Substitutions in a minibinder against a Paraburkholderia DUF3331 protein

The target was a DUF3331 domain-containing protein from Paraburkholderia.

Target sequence: MRRRDAPSGPTIATPSQTPPRRVSVLDRPSHQALTVSWSDACSGHYGEQTWRLAYAKRNAVCVLTGVPIRKGDEVFRPRVKRNALPANWDRMILASKISF

Starting binder sequence: MSARERERRLQRNVERVARRVAEENEEDFRRNAPDDELDIFETLPDVLAEEGITDEAERLEVGRRALPQIFALLRARQ

Predicted starting complex, target first:
Amino acid sequence: MRRRDAPSGPTIATPSQTPPRRVSVLDRPSHQALTVSWSDACSGHYGEQTWRLAYAKRNAVCVLTGVPIRKGDEVFRPRVKRNALPANWDRMILASKISF
Amino acid sequence: MSARERERRLQRNVERVARRVAEENEEDFRRNAPDDELDIFETLPDVLAEEGITDEAERLEVGRRALPQIFALLRARQ
Repeated sequence: MRRRDAPSGPTIATPSQTPPRRVSVLDRPSHQALTVSWSDACSGHYGEQTWRLAYAKRNAVCVLTGVPIRKGDEVFRPRVKRNALPANWDRMILASKISF
Repeated sequence: MSARERERRLQRNVERVARRVAEENEEDFRRNAPDDELDIFETLPDVLAEEGITDEAERLEVGRRALPQIFALLRARQ
């Protein structure tokens, strides 16, 4: 499904320039893999992106739920490929919030 | 100064990061692990942090520049 919510006309206020981030979990094909749909004006658009299970290497905020992540928490992160580092590569989803 | 010097510093960081990540993945690469099973997504964040690279935009830029160098380094060790 394709949708454009951002206005293209004159900007009156700053918030109209930054459409909301959209993140949804489409599937969990295995214990260690998650299929995520990601759309964000600043960090890319990925209709089906594989995320891999890992441990957080830094404190962060779960991009799905807004819950804090602490270093050492079990998370999903986008998979890195040979010549494709996605713009959202450093984002995380807290694994405890995924029920599959 | 500063734009040219900033670029040289960035390139040095990229080279150091690429070398360290390639080293961390050397054994797996030698075992012919598939690209998507190398620990790049586990080692790259660690190496960036150890090199003091914590800004999100800088981490992305260094990571994107380092990634092809990582694979070139791994391949050269054949």

Every structure, and every judgment of a substitution's effect on binding, was computed rather than measured.

The first mutant combined D46E and L60I. Binder D46, in helix 2, had formed a salt bridge with target K57, while L60, in helix 3, lay against the target's loop residues L85 and A87. Predicted affinity was lower than for the starting design, which remained the running best. The mutant could not be placed reliably on the target. Both substitutions conserved chemical character, so side-chain length or branching may have mattered.

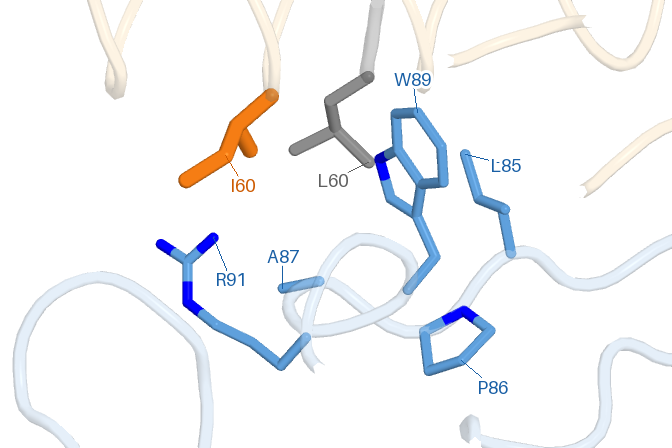
L60I near target L85, P86, A87, W89 and R91, with the old side chain gray, the new one orange and target residues blue. Throughout, dashed lines are the polar contacts of just the one model drawn; the discussion ignores those that don't recur across predictions.

F29V shortened a helix 1 side chain that had made no consistent contact with the target. The substitution was predicted to be neutral and was not kept. Its binding mode was uncertain, but nothing suggested that the interface depended on this ring.

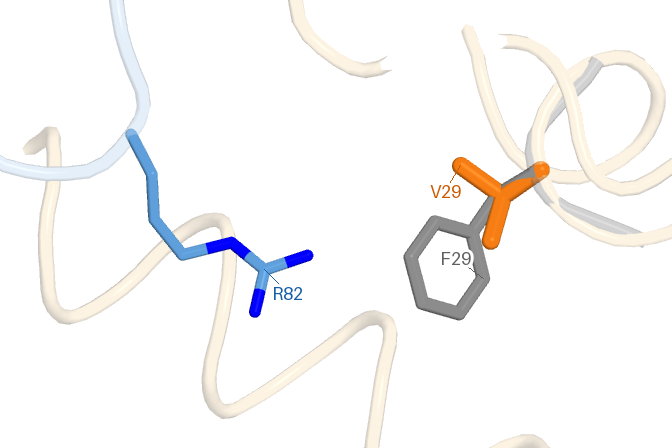
F29V, superposed on the earlier design's pose, with target R82.

Next came D35P with L60A. The binder's loop residue D35 had paired with target R82, and L60 had touched target L85 and A87. The calculation disfavored the mutant and gave no dependable complex. Losing a charge pair, constraining the loop or shrinking a hydrophobic contact could each have been responsible.

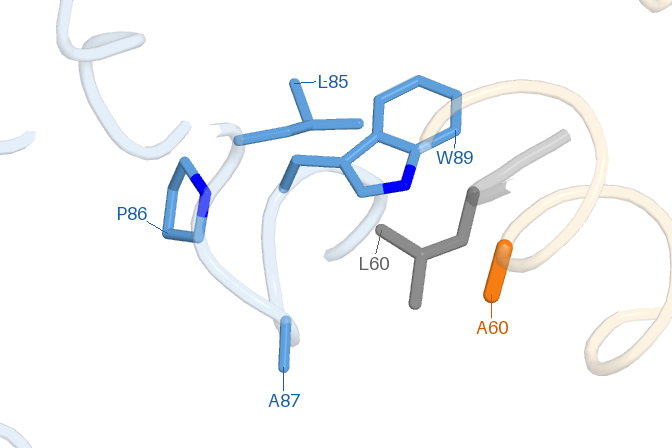
L60A beside target L85, P86, A87 and W89.

D46N replaced the carboxylate that had paired with target K57 by an amide of similar size. It ranked about level with the running best, which stayed unchanged. The asparagine's contacts could not be assigned, although the result suggested that this salt bridge contributed little to the starting design.

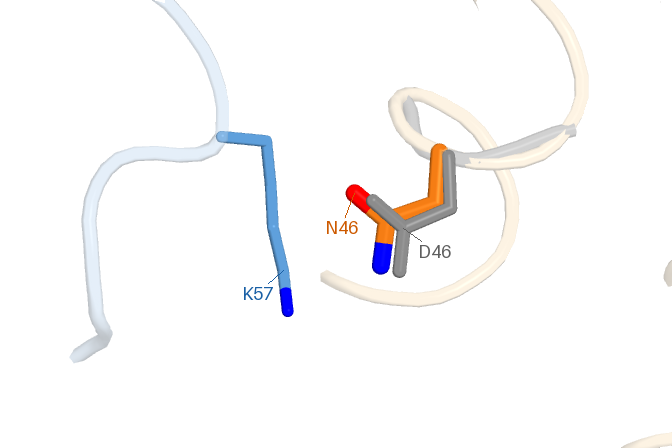
D46N, overlaid on the earlier design's pose, next to target K57.

E56P and L60A changed helix 3 at two points: E56 had formed a salt bridge with target R91, and L60 had rested on target L85 and A87. The pair was predicted to be deleterious. No trustworthy pose emerged. Proline removed a charge and may have disturbed the helix, but its effect could not be separated from that of the alanine.

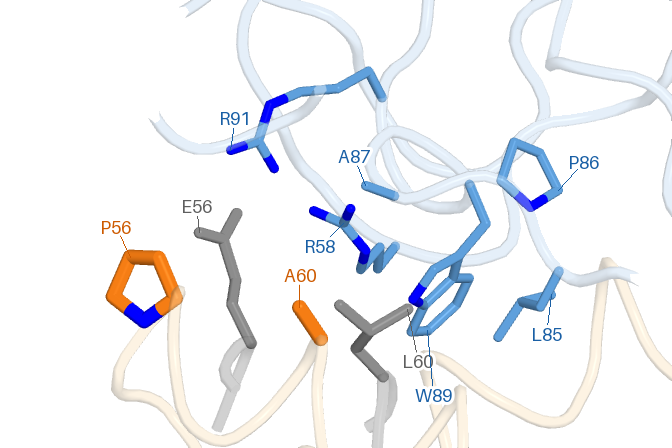
L60A and E56P with target R58, L85, A87, W89 and R91.

F41W and F71Q altered two of the binder's aromatic residues. F41, in helix 2, had lain against target R52, R77 and V80, and F71, in helix 3, against target R82. This mutant ranked lower, and its placement was unresolved. The indole may have been too bulky for its site, or glutamine a poor substitute for a ring lying along an arginine.

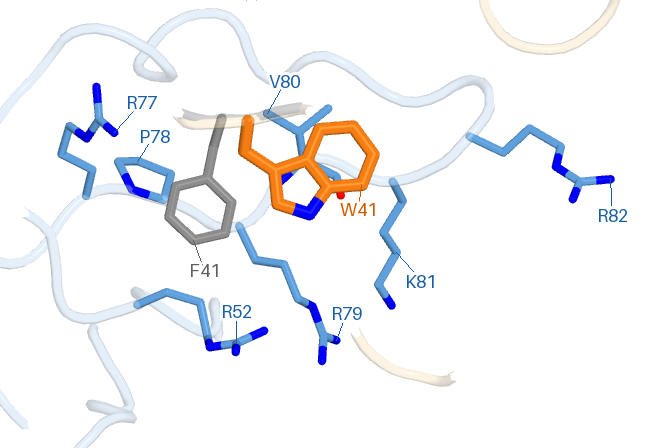
F41W, superposed on the earlier design's pose, among target R52 and R77 through R82.

D36I was tried with F71Y. Binder D36, in the loop before helix 2, had no regular partner on the target, whereas F71 touched target R82. Predicted affinity fell. Without a reliable model of the complex, there was no telling whether the cost came from the added hydroxyl or from removing an acid near a very basic surface.

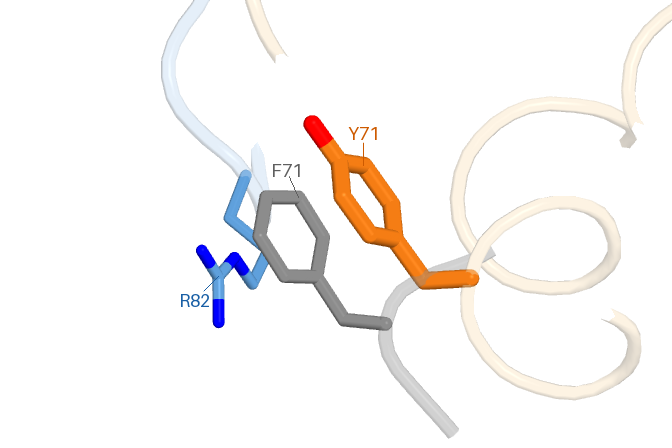
F71Y alongside target R82.

L44M and P45G changed neighboring helix 2 residues that had both contacted target W89. Together they were predicted to be neutral, and neither was carried forward. The new contacts were indeterminate. This patch may have tolerated more flexible residues, or the two effects may have cancelled.

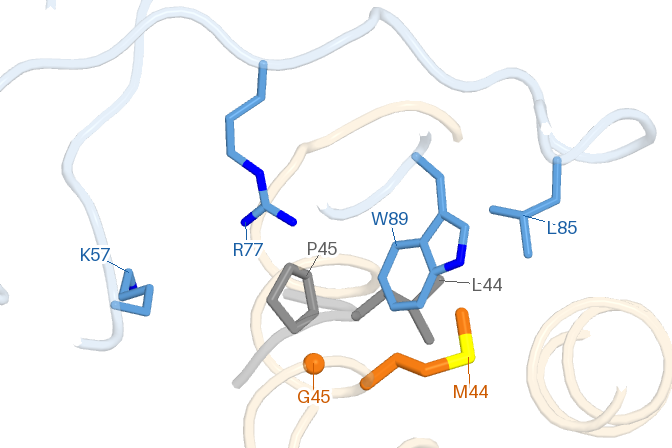
P45G and L44M with target K57, R77, L85 and W89.

R64L, in helix 3, replaced an arginine that had both leaned on target L85 and hydrogen-bonded to its backbone. The substitution was disfavored by the calculation. No convincing pose was obtained, but leucine could not have supplied that side-chain hydrogen bond, so hydrophobic contact alone was probably insufficient here.

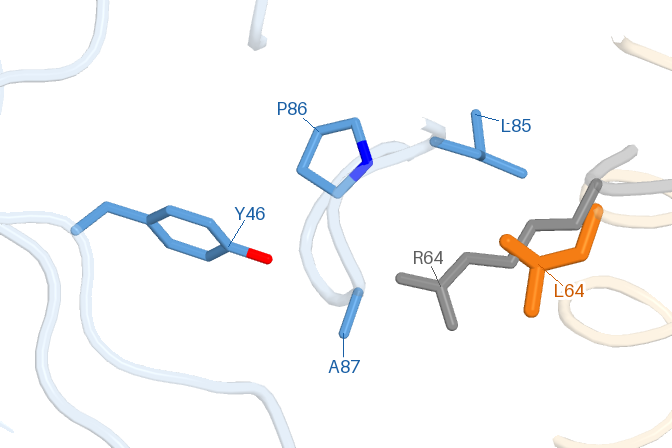
R64L near target Y46, L85, P86 and A87.

A57E placed an acid at a helix 3 position with no persistent target contact, while L60A trimmed the side chain facing target L85 and A87. The mutant ranked lower, with no well-defined binding mode. Every mutant altering L60 had now fared poorly, which suggested that leucine suited this small nonpolar patch, though each had carried a second substitution.

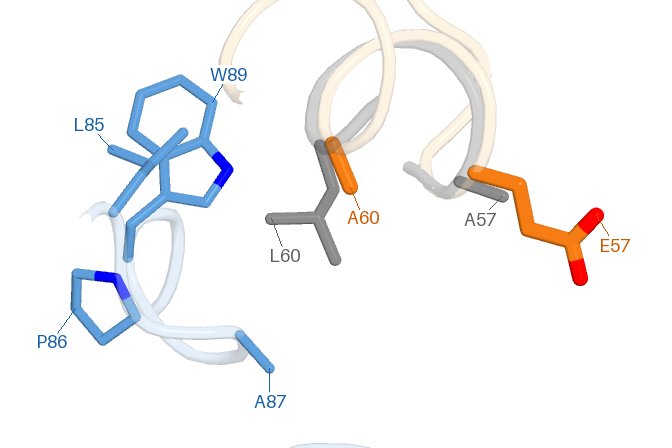
L60A and A57E, overlaid on the earlier design's pose, with target L85, P86, A87 and W89.

D35E lengthened the loop acid paired with target R82, and F41N put a small amide in place of the ring against target R52, R77 and V80. The modelled interface improved, and this mutant became the running best. E35 kept the salt bridge and also lay along R82. N41 contacted target R77, V80 and W89, hydrogen-bonding to R77 and to the backbone of target P78 and W89. Nearby, the backbone of binder D36 bonded to target R79, while binder D39 touched R79 and bonded to the backbone of V80. An amide can both donate and accept hydrogen bonds, so asparagine probably satisfied polar groups that phenylalanine could only cover, although this mutant did not separate its contribution from that of E35.

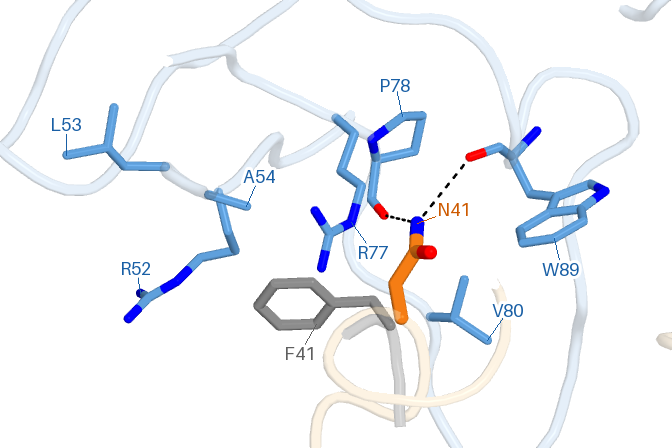
F41N among target R52, A54, R77, P78, V80 and W89.

On that background, D36E was combined with the reversion N41F. The backbone of D36 had bonded to target R79, and N41 to target R77, P78 and W89. Predicted affinity was lower. E36 found no stable partner, F41 touched only target V80, and binder D39 lost its contacts with R79 and V80. Either substitution could have loosened the loop's fit.

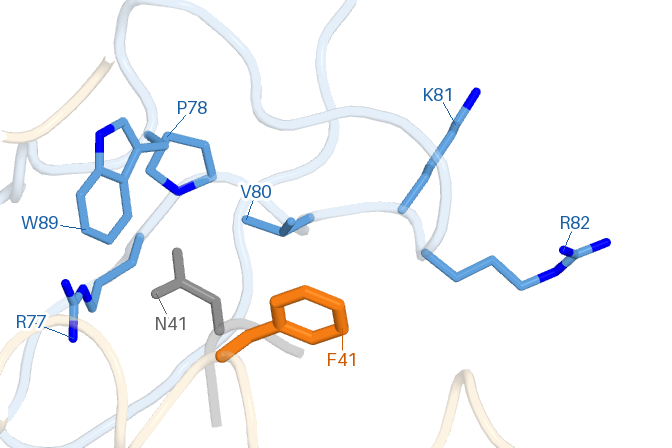
N41F with target R77, P78, V80, K81, R82 and W89.

N41F was then paired with D39E, changing both the hydrogen-bonding asparagine and the aspartate that had met target R79 and the V80 backbone. The modelled interface deteriorated. E39 made no lasting contact, and F41 lay against target V80 and L85 without the former hydrogen bonds. Binder E42 gained a contact with target K57, but binder D36, D46 and R59 lost interactions with target R79, K57 and W89, respectively, suggesting a shift that extended beyond the substituted sites.

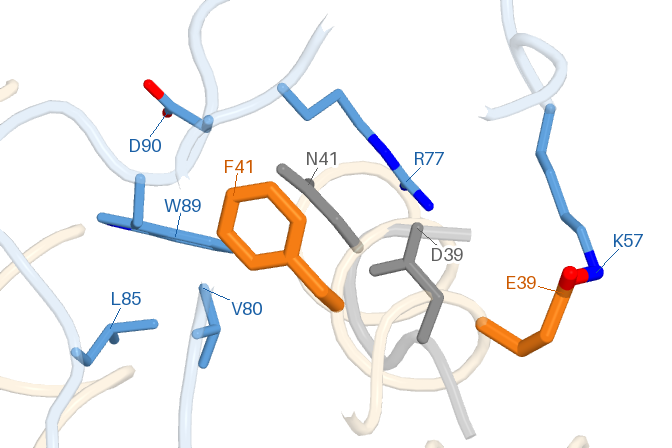
N41F and D39E, with the old binder superposed on the new pose, near target K57, R77, V80, L85, W89 and D90.

Another mutant joined L38M to N41F. Loop residue L38 had only grazed target R79 and V80, while N41 had held its bonds to target R77, P78 and W89. The combination was predicted to be deleterious. M38 just brushed target R82, and F41 retained a main-chain bond to R77 and contact with V80. Binder D36 traded its bond to R79 for a salt bridge with target R52, and binder D39 again lost its hold on R79 and V80. As the substitution common to these three mutants, N41F was the likeliest cause.

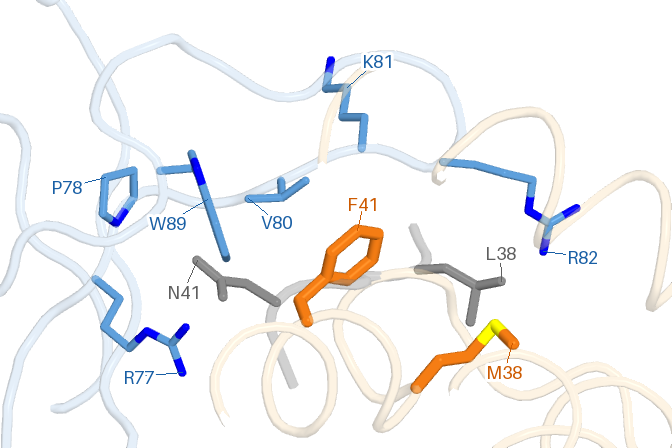
N41F and L38M near target R77, P78, V80, K81, R82 and W89.

N13A changed a helix 1 residue that had no sustained contact with the target. Predicted affinity was much higher, and the substitution entered the running best. A13 did not engage the target either, and the differences appeared in the binder's loop. E37 gained a salt bridge with target R52 and contact with R79, D36 exchanged its bond to R79 for a backbone-to-backbone bond with target R82, and E35 let go of R82. Direct contacts did not explain the gain. Alanine favors helices far more than asparagine does, so it may have stabilized the fold that presented the loop.

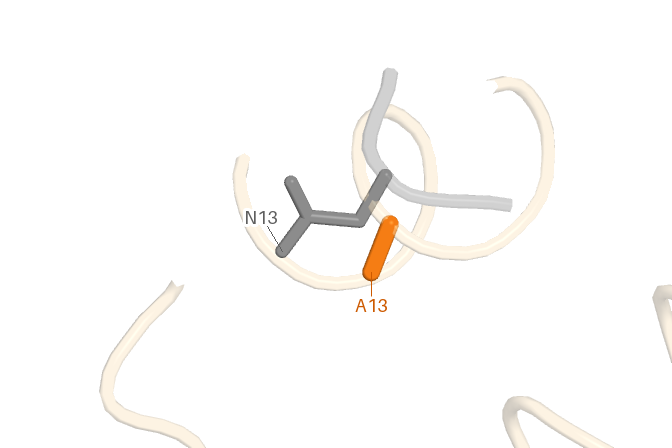
N13A, with no target residue close enough to be drawn.

P34G replaced a loop proline that had no steady partner on the target. It ranked lower and was dropped. G34 also stayed free of the target, and the mutant even recovered a hydrogen bond from binder N41 to the target W89 backbone, so the contacts did not account for the result. Glycine may have made the loop more costly to order on binding.

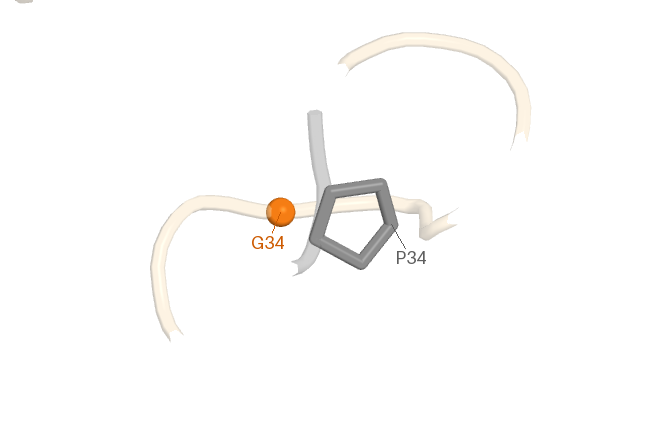
P34G, with no target residue within drawing distance.

E42K and L67R introduced two positive side chains. E42, in helix 2, had touched target K57, and L67, in helix 3, had nestled against the target loop from R82 to L85. The calculation strongly disfavored this mutant and yielded no credible complex. Repulsion from a surface rich in arginine and lysine was a plausible cause, as was the loss of leucine's close packing, but the two substitutions were not tested apart.

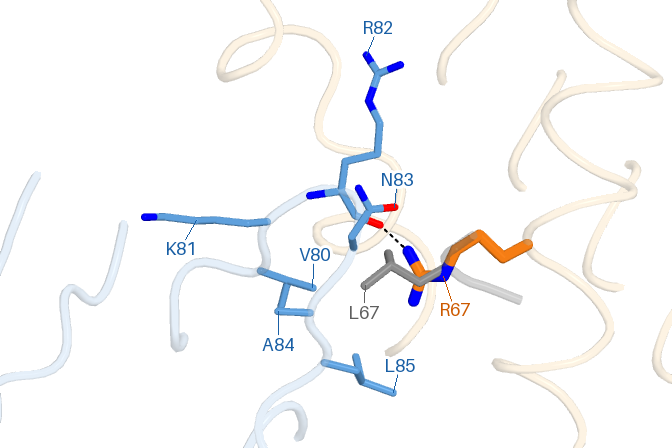
L67R against the target loop from V80 to L85.

E24A was combined with P45S. E24, in helix 1, had made no consistent target contact, while P45 sat against target R58 and W89. The pair was predicted to be beneficial, and both joined the running best. A24 remained uninvolved in the interface, whereas S45 kept the W89 contact and hydrogen-bonded to R58. Binder N41 regained its bond to the W89 backbone, and binder E42 added contact with target A56 and a bond to the K57 backbone. A close approach between the like charges of binder E56 and target D90 disappeared, as did the contact of binder L60 with target L85. Serine's hydroxyl, absent from the glycine tried earlier, may have helped, as may another helix-favoring alanine.

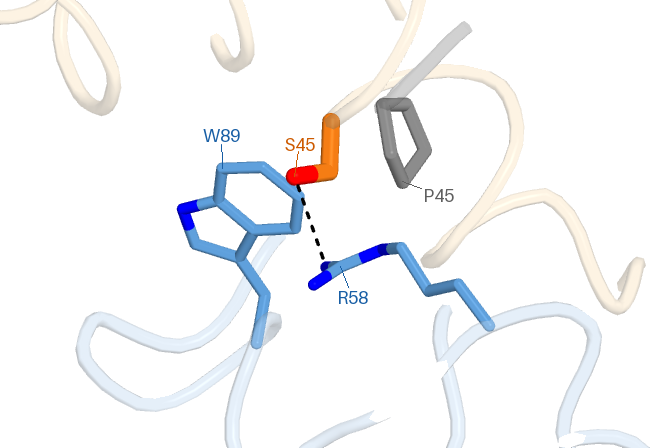
P45S beside target R58 and W89.

D39E and N41F were tested again in this new setting, where D39 formed a salt bridge with target R77, and N41 touched R77 and bonded to the backbone of target P78 and W89. Predicted affinity was far lower. E39 had no stable contact, while F41 spread across target R79, V80, L85, P86 and W89 without hydrogen bonding. The binder's loop changed partners: E35 paired with target R82, D36 left target K81 and R82 for R52 and R79, and E37 lost R52. Broader packing apparently could not compensate for the disrupted polar network.

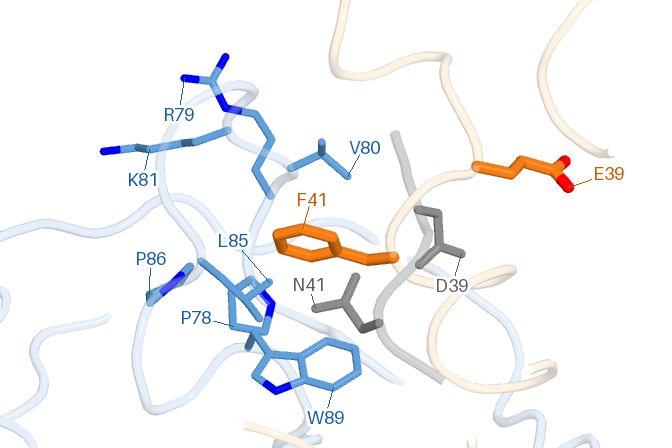
N41F and D39E with target P78 through K81, L85, P86 and W89.

The best design overall carried N13A, E24A, D35E, F41N and P45S. It ranked far higher than the start, and its interface was predicted with confidence.

Final binder sequence: MSARERERRLQRAVERVARRVAEANEEDFRRNAPEDELDINETLSDVLAEEGITDEAERLEVGRRALPQIFALLRARQ

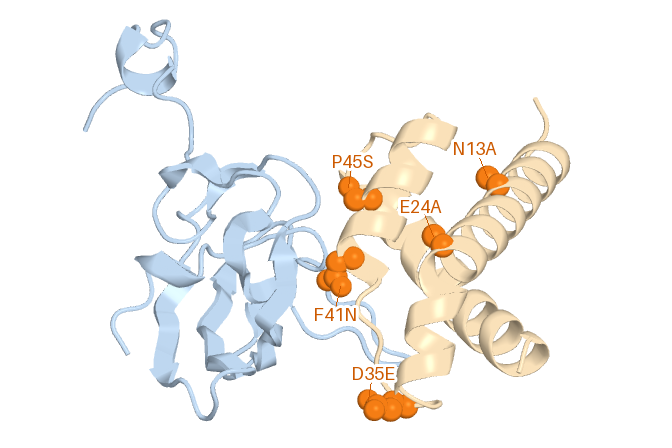
The final complex, with the target pale blue, the binder pale orange and side chains that differ from the start as orange spheres.

Taken together, the predictions favored a binder that met this basic target with acidic side chains and hydrogen-bonded to its exposed backbone. In the final model, binder D36 paired with target K81, E37 with R52, D39 with R77, E42 with R58 and R77, and D46 with R58. The main chain of binder D36 and L38 bonded to that of target R82 and V80, respectively. Small polar residues were favored in helix 2, with asparagine at 41 reaching the target backbone at P78 and W89, and serine at 45 reaching target R58, although neither was tested alone.

Nonpolar packing surrounded that network. Binder I40 met target V80, L44 and L48 met W89, L60 met A87, and L67 and F71 covered the target loop from V80 to L85. Helix 3 also supplied R64 as a donor to the target L85 backbone, and E56 and R59 as partners for target R91 and D90. Away from the contacts, the calculation favored alanine at binder position 13 and proline over glycine at 34. It disfavored leucine at 64 and mutants that put an aromatic ring at 41, lengthened D39, replaced L60, or brought positive charge to 42 and 67 together.